The target is the N-terminal domain of a resolvase from Anaerobium acetethylicum.

Target sequence: MEEHVRICIYVRSNDRSSKLDTRLEELLEFAKQHSLKVTKCIVEIDEAGDISREGIKQLLRGLCDGEYEMILITSIDTITKCGKEIHSFLETVERYGKSLYSVGDGKKLTINSYSIS

Starting binder: SRERRKRILRDLIEDLEEILKEPPSEEKYKKLQRTALILISQAENLEGDQKKFLEIIFEEPLNPEKMIKAIRKLIKKVEKEIAQ

Modelled complex:
Amino acid sequence: MEEHVRICIYVRSNDRSSKLDTRLEELLEFAKQHSLKVTKCIVEIDEAGDISREGIKQLLRGLCDGEYEMILITSIDTITKCGKEIHSFLETVERYGKSLYSVGDGKKLTINSYSIS
Amino acid sequence: SRERRKRILRDLIEDLEEILKEPPSEEKYKKLQRTALILISQAENLEGDQKKFLEIIFEEPLNPEKMIKAIRKLIKKVEKEIAQ
Repeated sequence: MEEHVRICIYVRSNDRSSKLDTRLEELLEFAKQHSLKVTKCIVEIDEAGDISREGIKQLLRGLCDGEYEMILITSIDTITKCGKEIHSFLETVERYGKSLYSVGDGKKLTINSYSIS
Repeated sequence: SRERRKRILRDLIEDLEEILKEPPSEEKYKKLQRTALILISQAENLEGDQKKFLEIIFEEPLNPEKMIKAIRKLIKKVEKEIAQ
């Protein structure tokens, strides 16, 4: 029985420009190359960077509900640039027993890469 | 806002309509996939149908006739959402 890892692609952009297209193309090509199944895509356009924004709520809700097992992003900056928020986000993903993969970093992002106080 | 989201939806539909007019090519189908994916993500009245659209649009191997038919259905559903 073949199983493909189910993923949500998350992208964020200031506008619907070529930069959004480039990020999405990169993520879709990565998913195709690694036989990942895209079950959801969340695109935020011109949204404030607050970690409690609707797109992040939807992302975490779907992850918690098991709609996908992994979140695929170009870099953590698209989620947030705040180190405290990064740790909290990673902690939540880990608590759900799921994963977060950064194509730009070429690796799975985990809480053990950040200090916790 | 609701009005900003409706404008984004309209713009995406217009882009899809323009891409649909292009002659068949691998590039055309990739543009359709990316633009349709964005449209699906921005629409709020597709619950229950999101998975169906994704499965058809990203089917391997690619089925252009089936993909285009699905995209036209998607456009009509989103047009109904904008009208509300």

Every structure and outcome here comes from computational prediction, and none has been tested experimentally.

## Candidate 1: Asp15

Mutating Asp15 to Asn, in the binder's first helix, is predicted to be deleterious. Asp15 forms a salt bridge with target Arg16, which the uncharged amide only grazes, and binder Leu12 also loses touch with that arginine. The missing charge is the likely cause, and the starting design remains the baseline.

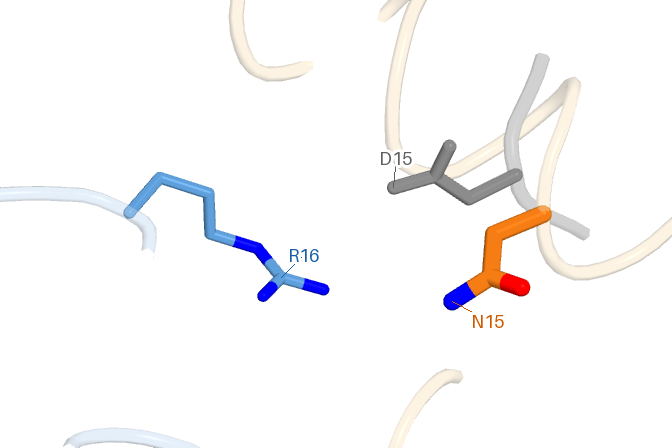
Asp15 to Asn beside target Arg16, with the old side chain in gray, the new one in orange and the target in blue. Dashes in these pictures mark polar contacts in a single prediction; the text goes by what most predictions agree on, which may be fewer bonds.

## Candidate 2: Leu12

With Leu12 to Gln, one turn earlier, predicted binding is weaker. Leucine rests against target Arg16, while glutamine hydrogen-bonds to it. A few contacts appear elsewhere too, so the loss has no obvious explanation, though a nonpolar neighbor may suit the arginine's hydrocarbon stem better.

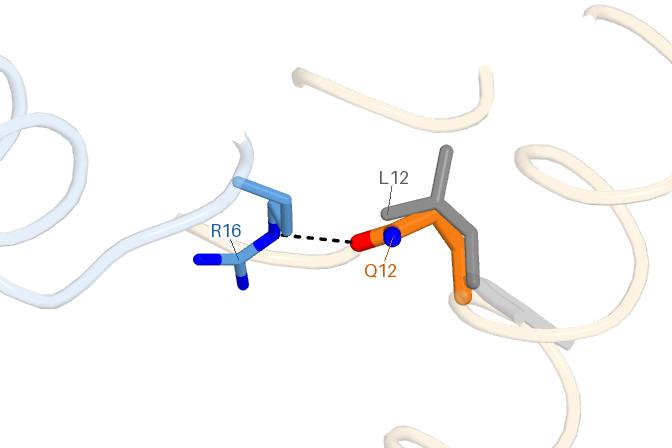
Leu12 to Gln next to target Arg16.

## Candidate 3: Arg4, Leu12 and Arg34

This candidate combines Arg4 to Tyr, Leu12 to Tyr and Arg34 to His, and is predicted to bind far more weakly. Tyr12 touches target Arg16 and Ile45, and His34, in helix 2, keeps the contacts with target Glu25 and Leu28. Tyr4 leans on target Asp46, giving up arginine's salt bridge to Glu47 and hydrogen bond to the Ile45 backbone. That makes position 4 a suspect, without isolating it.

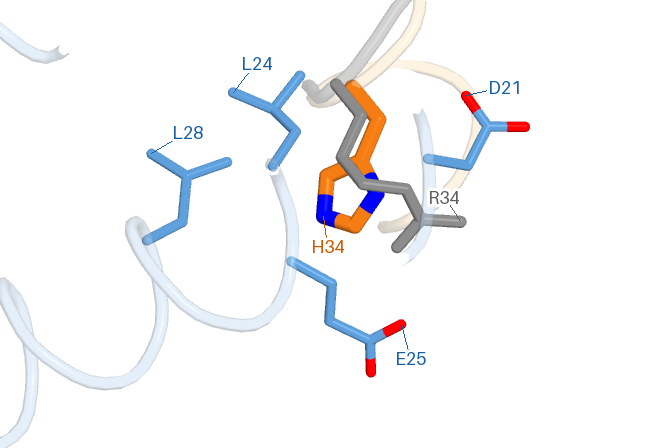
Arg34 to His among target Asp21, Leu24, Glu25 and Leu28.

## Candidate 4: Gln42

Shortening Gln42 to Asn in helix 2 weakens predicted binding. Both amides hydrogen-bond to the backbone of target Val43, so the contacts do not account for the difference.

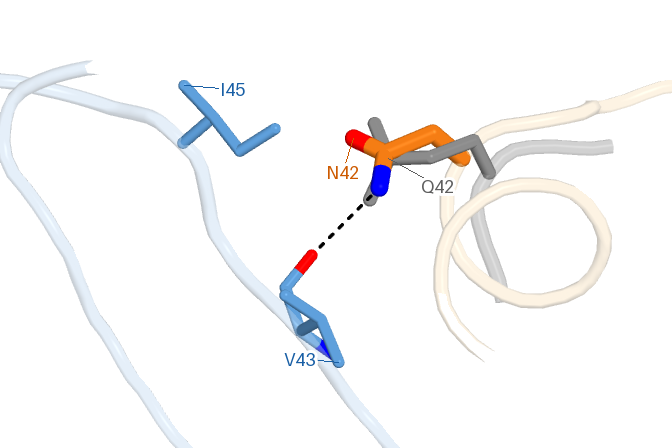
Gln42 to Asn near target Val43 and Ile45.

## Candidate 5: Leu9 and Ser41

Together, Leu9 to Met and Ser41 to Asn are predicted to be beneficial. Position 9, in helix 1, has no lasting target contact either way. In helix 2, Ser41 simply touches target Val43, whereas Asn41 hydrogen-bonds to the backbone of target Cys41 and Val43 and also touches Ile42. An amide can both donate and accept hydrogen bonds, which suits an exposed strand edge, though either mutation could be responsible. Both enter the baseline.

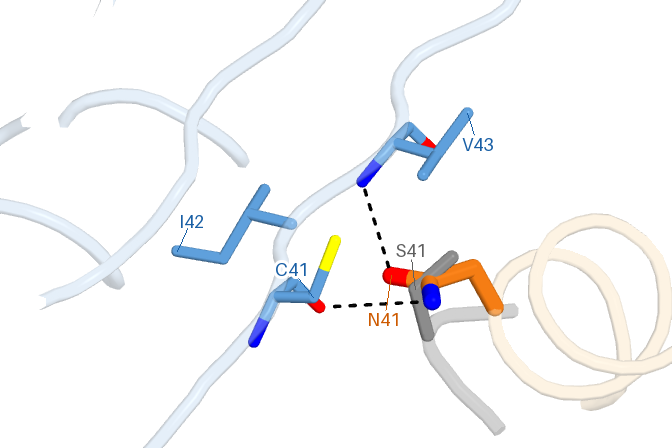
Ser41 to Asn alongside target Cys41, Ile42 and Val43.

## Candidate 6: Arg4 and Ile8

Arg4 to Phe with Ile8 to Phe, both in helix 1, is predicted to be strongly deleterious, and the binder can no longer be placed reliably. In the baseline, Arg4 bonds to the backbone of target Asn14 and Ile45 and pairs with Asp46, while Ile8 lies against Ile45. Phenylalanine cannot supply those polar links and may be too bulky at position 8.

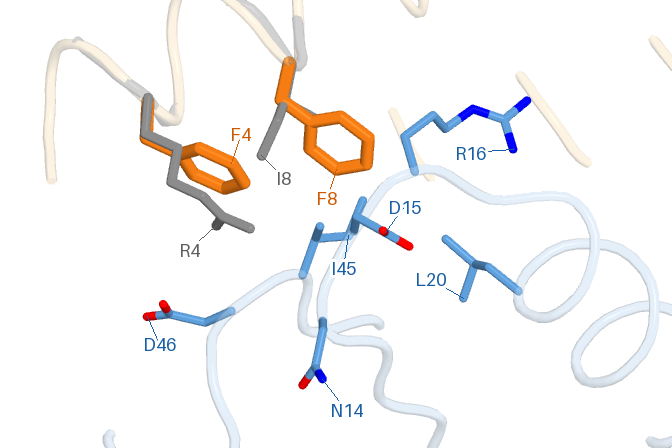
Arg4 to Phe and Ile8 to Phe, overlaid on the baseline pose near target Asn14, Arg16, Ile45 and Asp46.

## Candidate 7: Leu12 and Leu37

Predicted binding is much weaker with Leu12 to Lys and Leu37 to Phe, and the pose becomes uncertain. Lysine would put a positive charge beside target Arg16. In helix 2, a ring might crowd the spot where Leu37 meets target Leu24, Leu28 and Cys41.

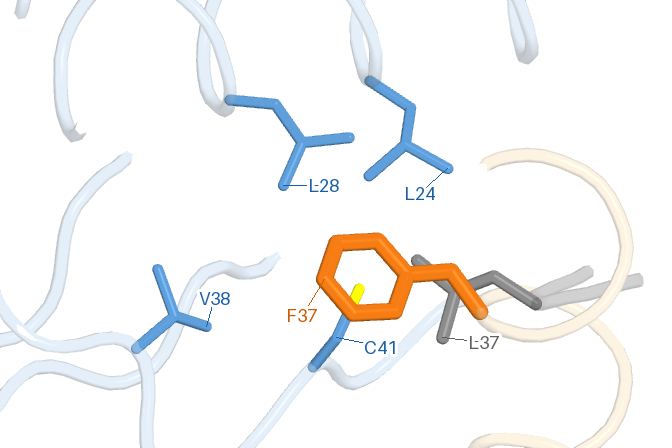
Leu37 to Phe with target Leu24, Leu28, Val38 and Cys41.

## Candidate 8: Ile8 and Ile38

Changing Ile8 to Lys and Ile38 to Leu is predicted to be very deleterious, leaving no dependable binding mode. Both isoleucines cover hydrophobic target residues: Ile8 meets Ile45, and Ile38, in helix 2, meets Leu20, Leu24 and Val43. The new charge, the altered branching or both could spoil that fit.

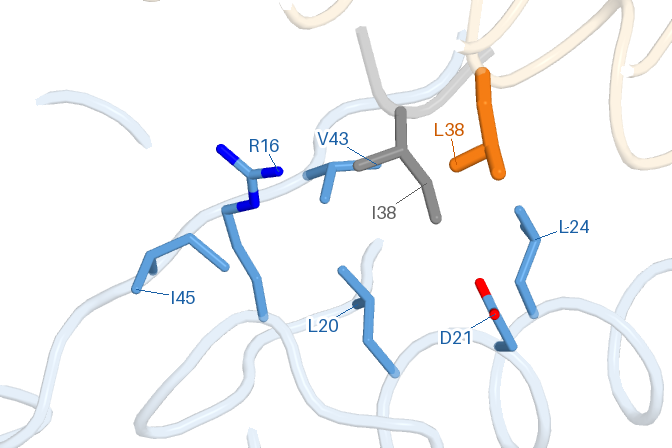
Ile38 to Leu among target residues including Leu20, Leu24 and Val43.

## Candidate 9: Arg34

A binder carrying Arg34 to Asn is predicted to bind more weakly. The baseline arginine makes a salt bridge with target Glu25, while asparagine only brushes that helix, probably because it lacks both reach and charge. Binder Arg4 also loses its pairing with target Asp46.

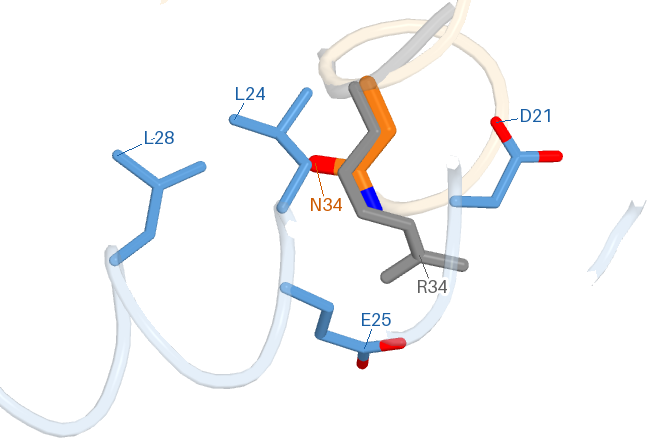
Arg34 to Asn facing target Asp21, Leu24, Glu25 and Leu28.

## Candidate 10: Arg34 and Gln42

When Arg34 to Asn is joined by Gln42 to Phe, predicted binding is far weaker than the baseline's, and no convincing pose emerges. Asn34 alone costs less, which points to added harm from Phe42. Glutamine there touches target Ile45 and hydrogen-bonds to the Val43 backbone, a bond the ring cannot make.

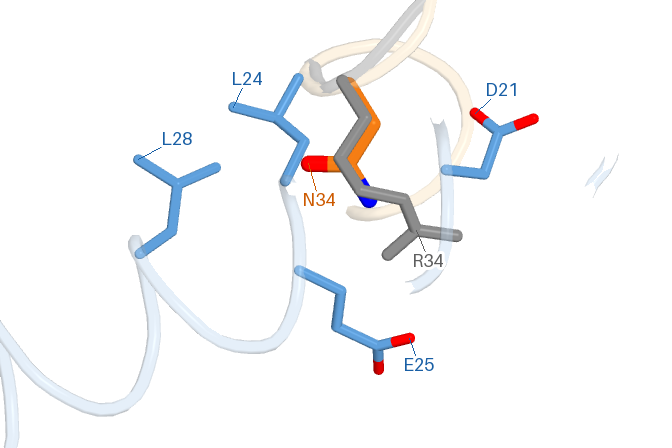
Arg34 to Asn, overlaid on the baseline pose by target Asp21, Leu24, Glu25 and Leu28.

## Candidate 11: Asn41

On its own, Asn41 to Leu is predicted to be highly deleterious, with the binder's placement left in doubt. Leucine is close to asparagine in size but cannot hydrogen-bond to the backbone of target Cys41 and Val43. Covering those polar groups without giving them a partner is probably costly.

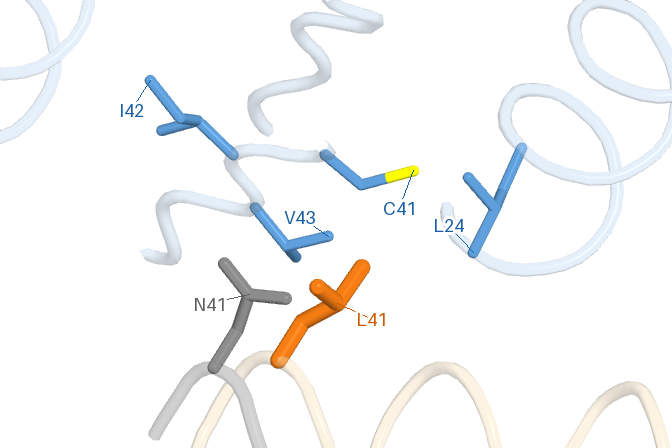
Asn41 to Leu near target Leu24, Cys41, Ile42 and Val43.

## Candidate 12: Arg4 and Leu12

Arg4 to Lys plus Leu12 to Met gives weaker predicted binding. Methionine preserves the contact with target Arg16, but lysine makes only glancing contact with target Asn14 and Asp46. Its single amine seems unable to replace arginine's broad guanidinium group, which bonds to several partners at once, although Met12 may share the blame.

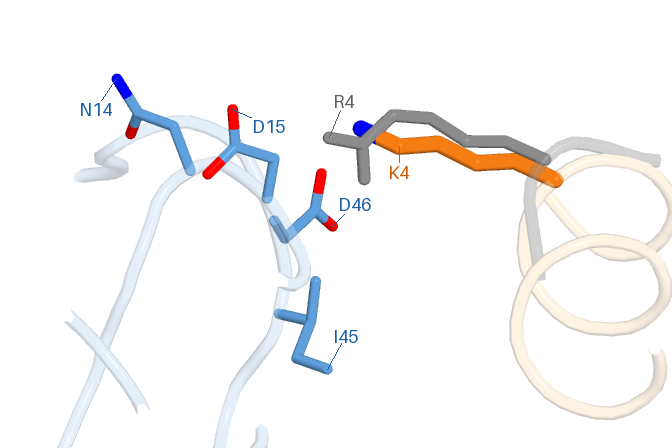
Arg4 to Lys with target Asn14, Asp15, Ile45 and Asp46.

## Candidate 13: Arg4 and Leu12 again

Pairing Arg4 to Met with Leu12 to Met is predicted to weaken binding greatly, and yields no trustworthy pose. Only position 4 differs from the previous candidate, so methionine fares worse there than lysine. Positive charge probably helps beside this acidic target loop.

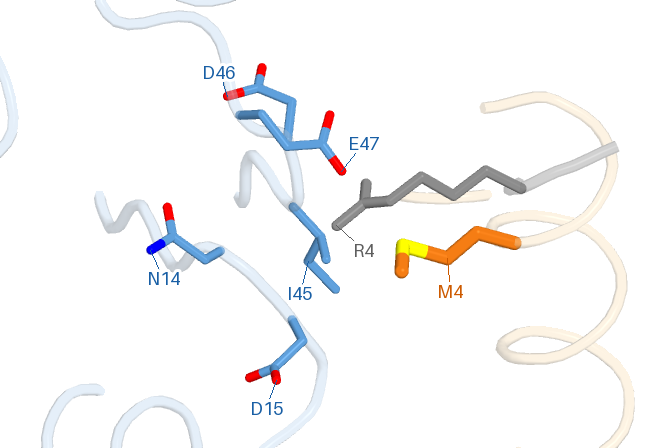
Arg4 to Met near target Asn14, Asp15, Ile45, Asp46 and Glu47.

## Candidate 14: Asn41, Asn63 and Ala70

With Asn41 back to Ser, Asn63 to Asp and Ala70 to Leu, the binder is predicted to bind more tightly. Serine keeps a hydrogen bond to the target Val43 backbone, and binder Phe58 now touches target Leu28 and Val38. Position 63, in a loop, and position 70, in helix 4, make no persistent target contact. They might help through the binder's fold, but no single mutation can be credited. This becomes the baseline.

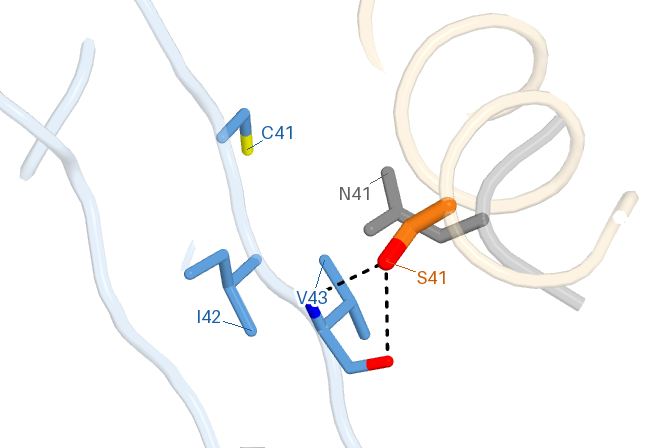
Asn41 to Ser beside target Cys41, Ile42 and Val43.

## Candidate 15: Arg72

Arg72 to Lys is predicted to be neutral. This helix 4 position keeps its charge and has no regular contact with the target in either form. The baseline retains arginine.

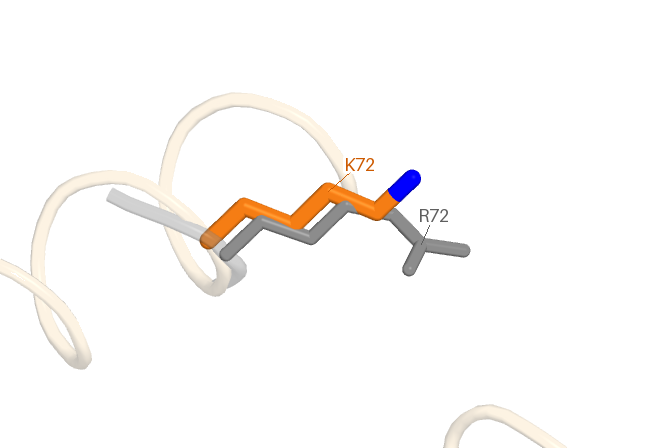
Arg72 to Lys, with no target residue close enough to show.

## Candidate 16: Phe58

Predicted binding is stronger after Phe58 to Gln in helix 3. The ring lies against target Leu28 and Val38, whereas glutamine gives up Leu28 and adds a hydrogen bond to the Val38 backbone. Binder Gln50 now bonds to the backbone of target Cys41, and binder Leu54 reaches Val38. Helix 3 appears to settle better along the target strand, and Gln58 joins the baseline.

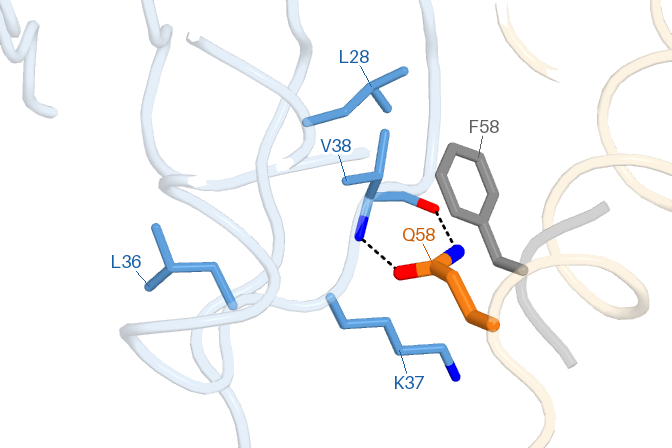
Phe58 to Gln with target Leu28, Leu36, Lys37 and Val38.

## Candidate 17: Ser41, Gln50 and Gln58

The trio of Ser41 to Asn, Gln50 to Asn and Gln58 to Phe is predicted to bind much more weakly. Asn41 keeps the backbone bonds that serine now makes to target Cys41 and Val43. The visible losses are in helix 3: the shorter Asn50 no longer holds Cys41, Phe58 drops the bond to Val38, and Leu54 lets go of target Val38, Thr39 and Lys40.

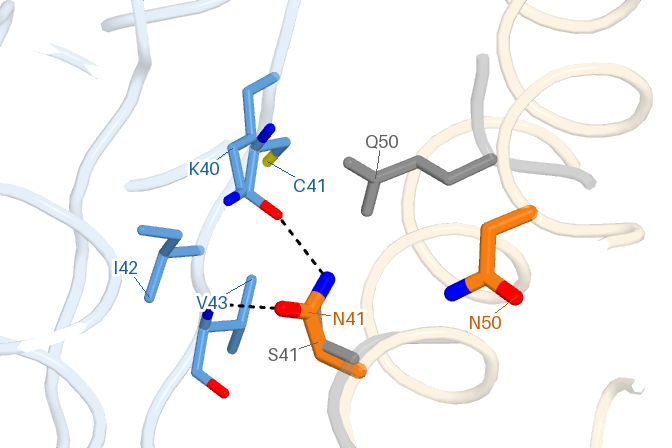
Ser41 to Asn and Gln50 to Asn along target Lys40, Cys41, Ile42 and Val43.

## Candidate 18: Leu12, Asp15 and Lys30

Combining Leu12 to Phe, Asp15 to His and Lys30 to Glu leaves predicted binding about the same. His15 loses the salt bridge to target Arg16, Glu30 in helix 2 trades one with target Glu29 for a like charge near Glu25, and Arg4 loses its backbone bonds. In possible compensation, Phe12 touches both Arg16 and Ile45, and binder Asp11 takes over the pairing with Arg16. The baseline stands.

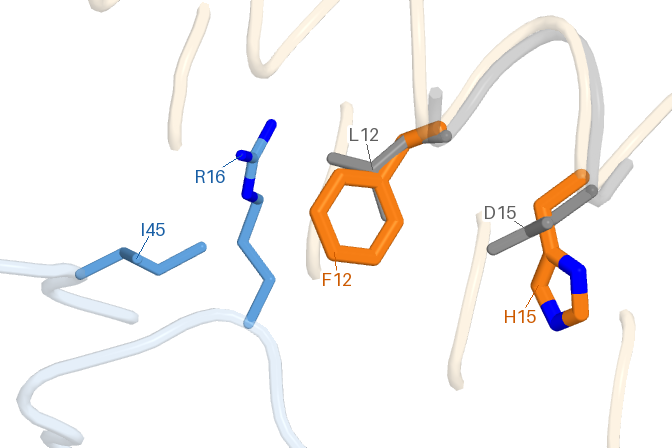
Leu12 to Phe and Asp15 to His near target Arg16 and Ile45.

## Candidate 19: Ile19, Gln50 and Gln58

Ile19 to Ala, Gln50 to Asn and Gln58 to Phe are together predicted to be deleterious. Position 19, in helix 1, has no sustained target contact. As in candidate 17, the helix 3 bonds to the backbone of target Cys41 and Val38 disappear and Leu54 loses contacts, supporting the value of the two glutamines.

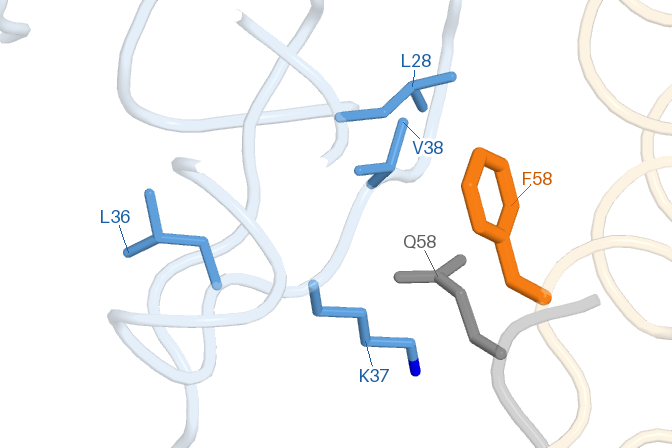
Gln58 to Phe beside target Leu28, Leu36, Lys37 and Val38.

## What this target wants

The best design is candidate 16, which carries Leu9 to Met, Phe58 to Gln, Asn63 to Asp and Ala70 to Leu. It has a confidently modelled interface and is predicted to bind far more tightly than the starting binder.

Final binder: SRERRKRIMRDLIEDLEEILKEPPSEEKYKKLQRTALILISQAENLEGDQKKFLEIIQEEPLDPEKMIKLIRKLIKKVEKEIAQ

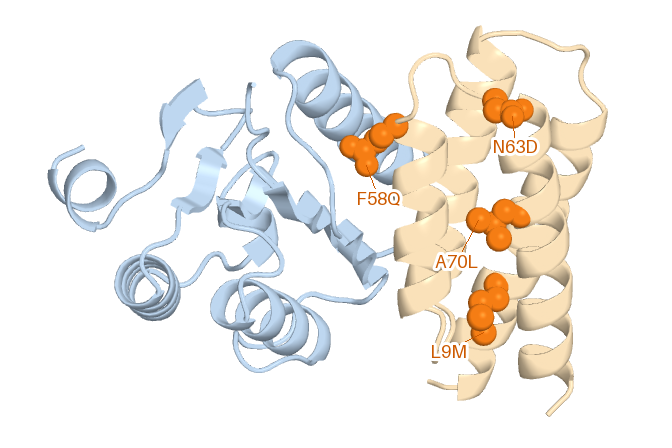
The final complex, with the target in pale blue, the binder in pale orange and side chains that differ from the start as orange spheres.

The predictions favor polar side chains that hydrogen-bond to the target's backbone from Val38 to Val43: serine or asparagine at binder position 41, and glutamine at 42, 50 and 58. Beside them, binder Ile8, Leu37, Ile38 and Leu54 provide nonpolar contact, chiefly with target Leu20, Leu24, Leu28, Val38, Val43 and Ile45.

Around that core, the predictions favor Arg4 by the target's acidic loop, Arg34 opposite Glu25, and both a nonpolar residue at 12 and a nearby carboxylate for target Arg16. They argue against hydrophobic replacements at 4, 41, 42 and 58, and against shortening Arg34 or Gln42. Lysine at 8 or 12, phenylalanine at 8 or 37, leucine at 38 and asparagine at 50 also look risky, though each appears only alongside other mutations.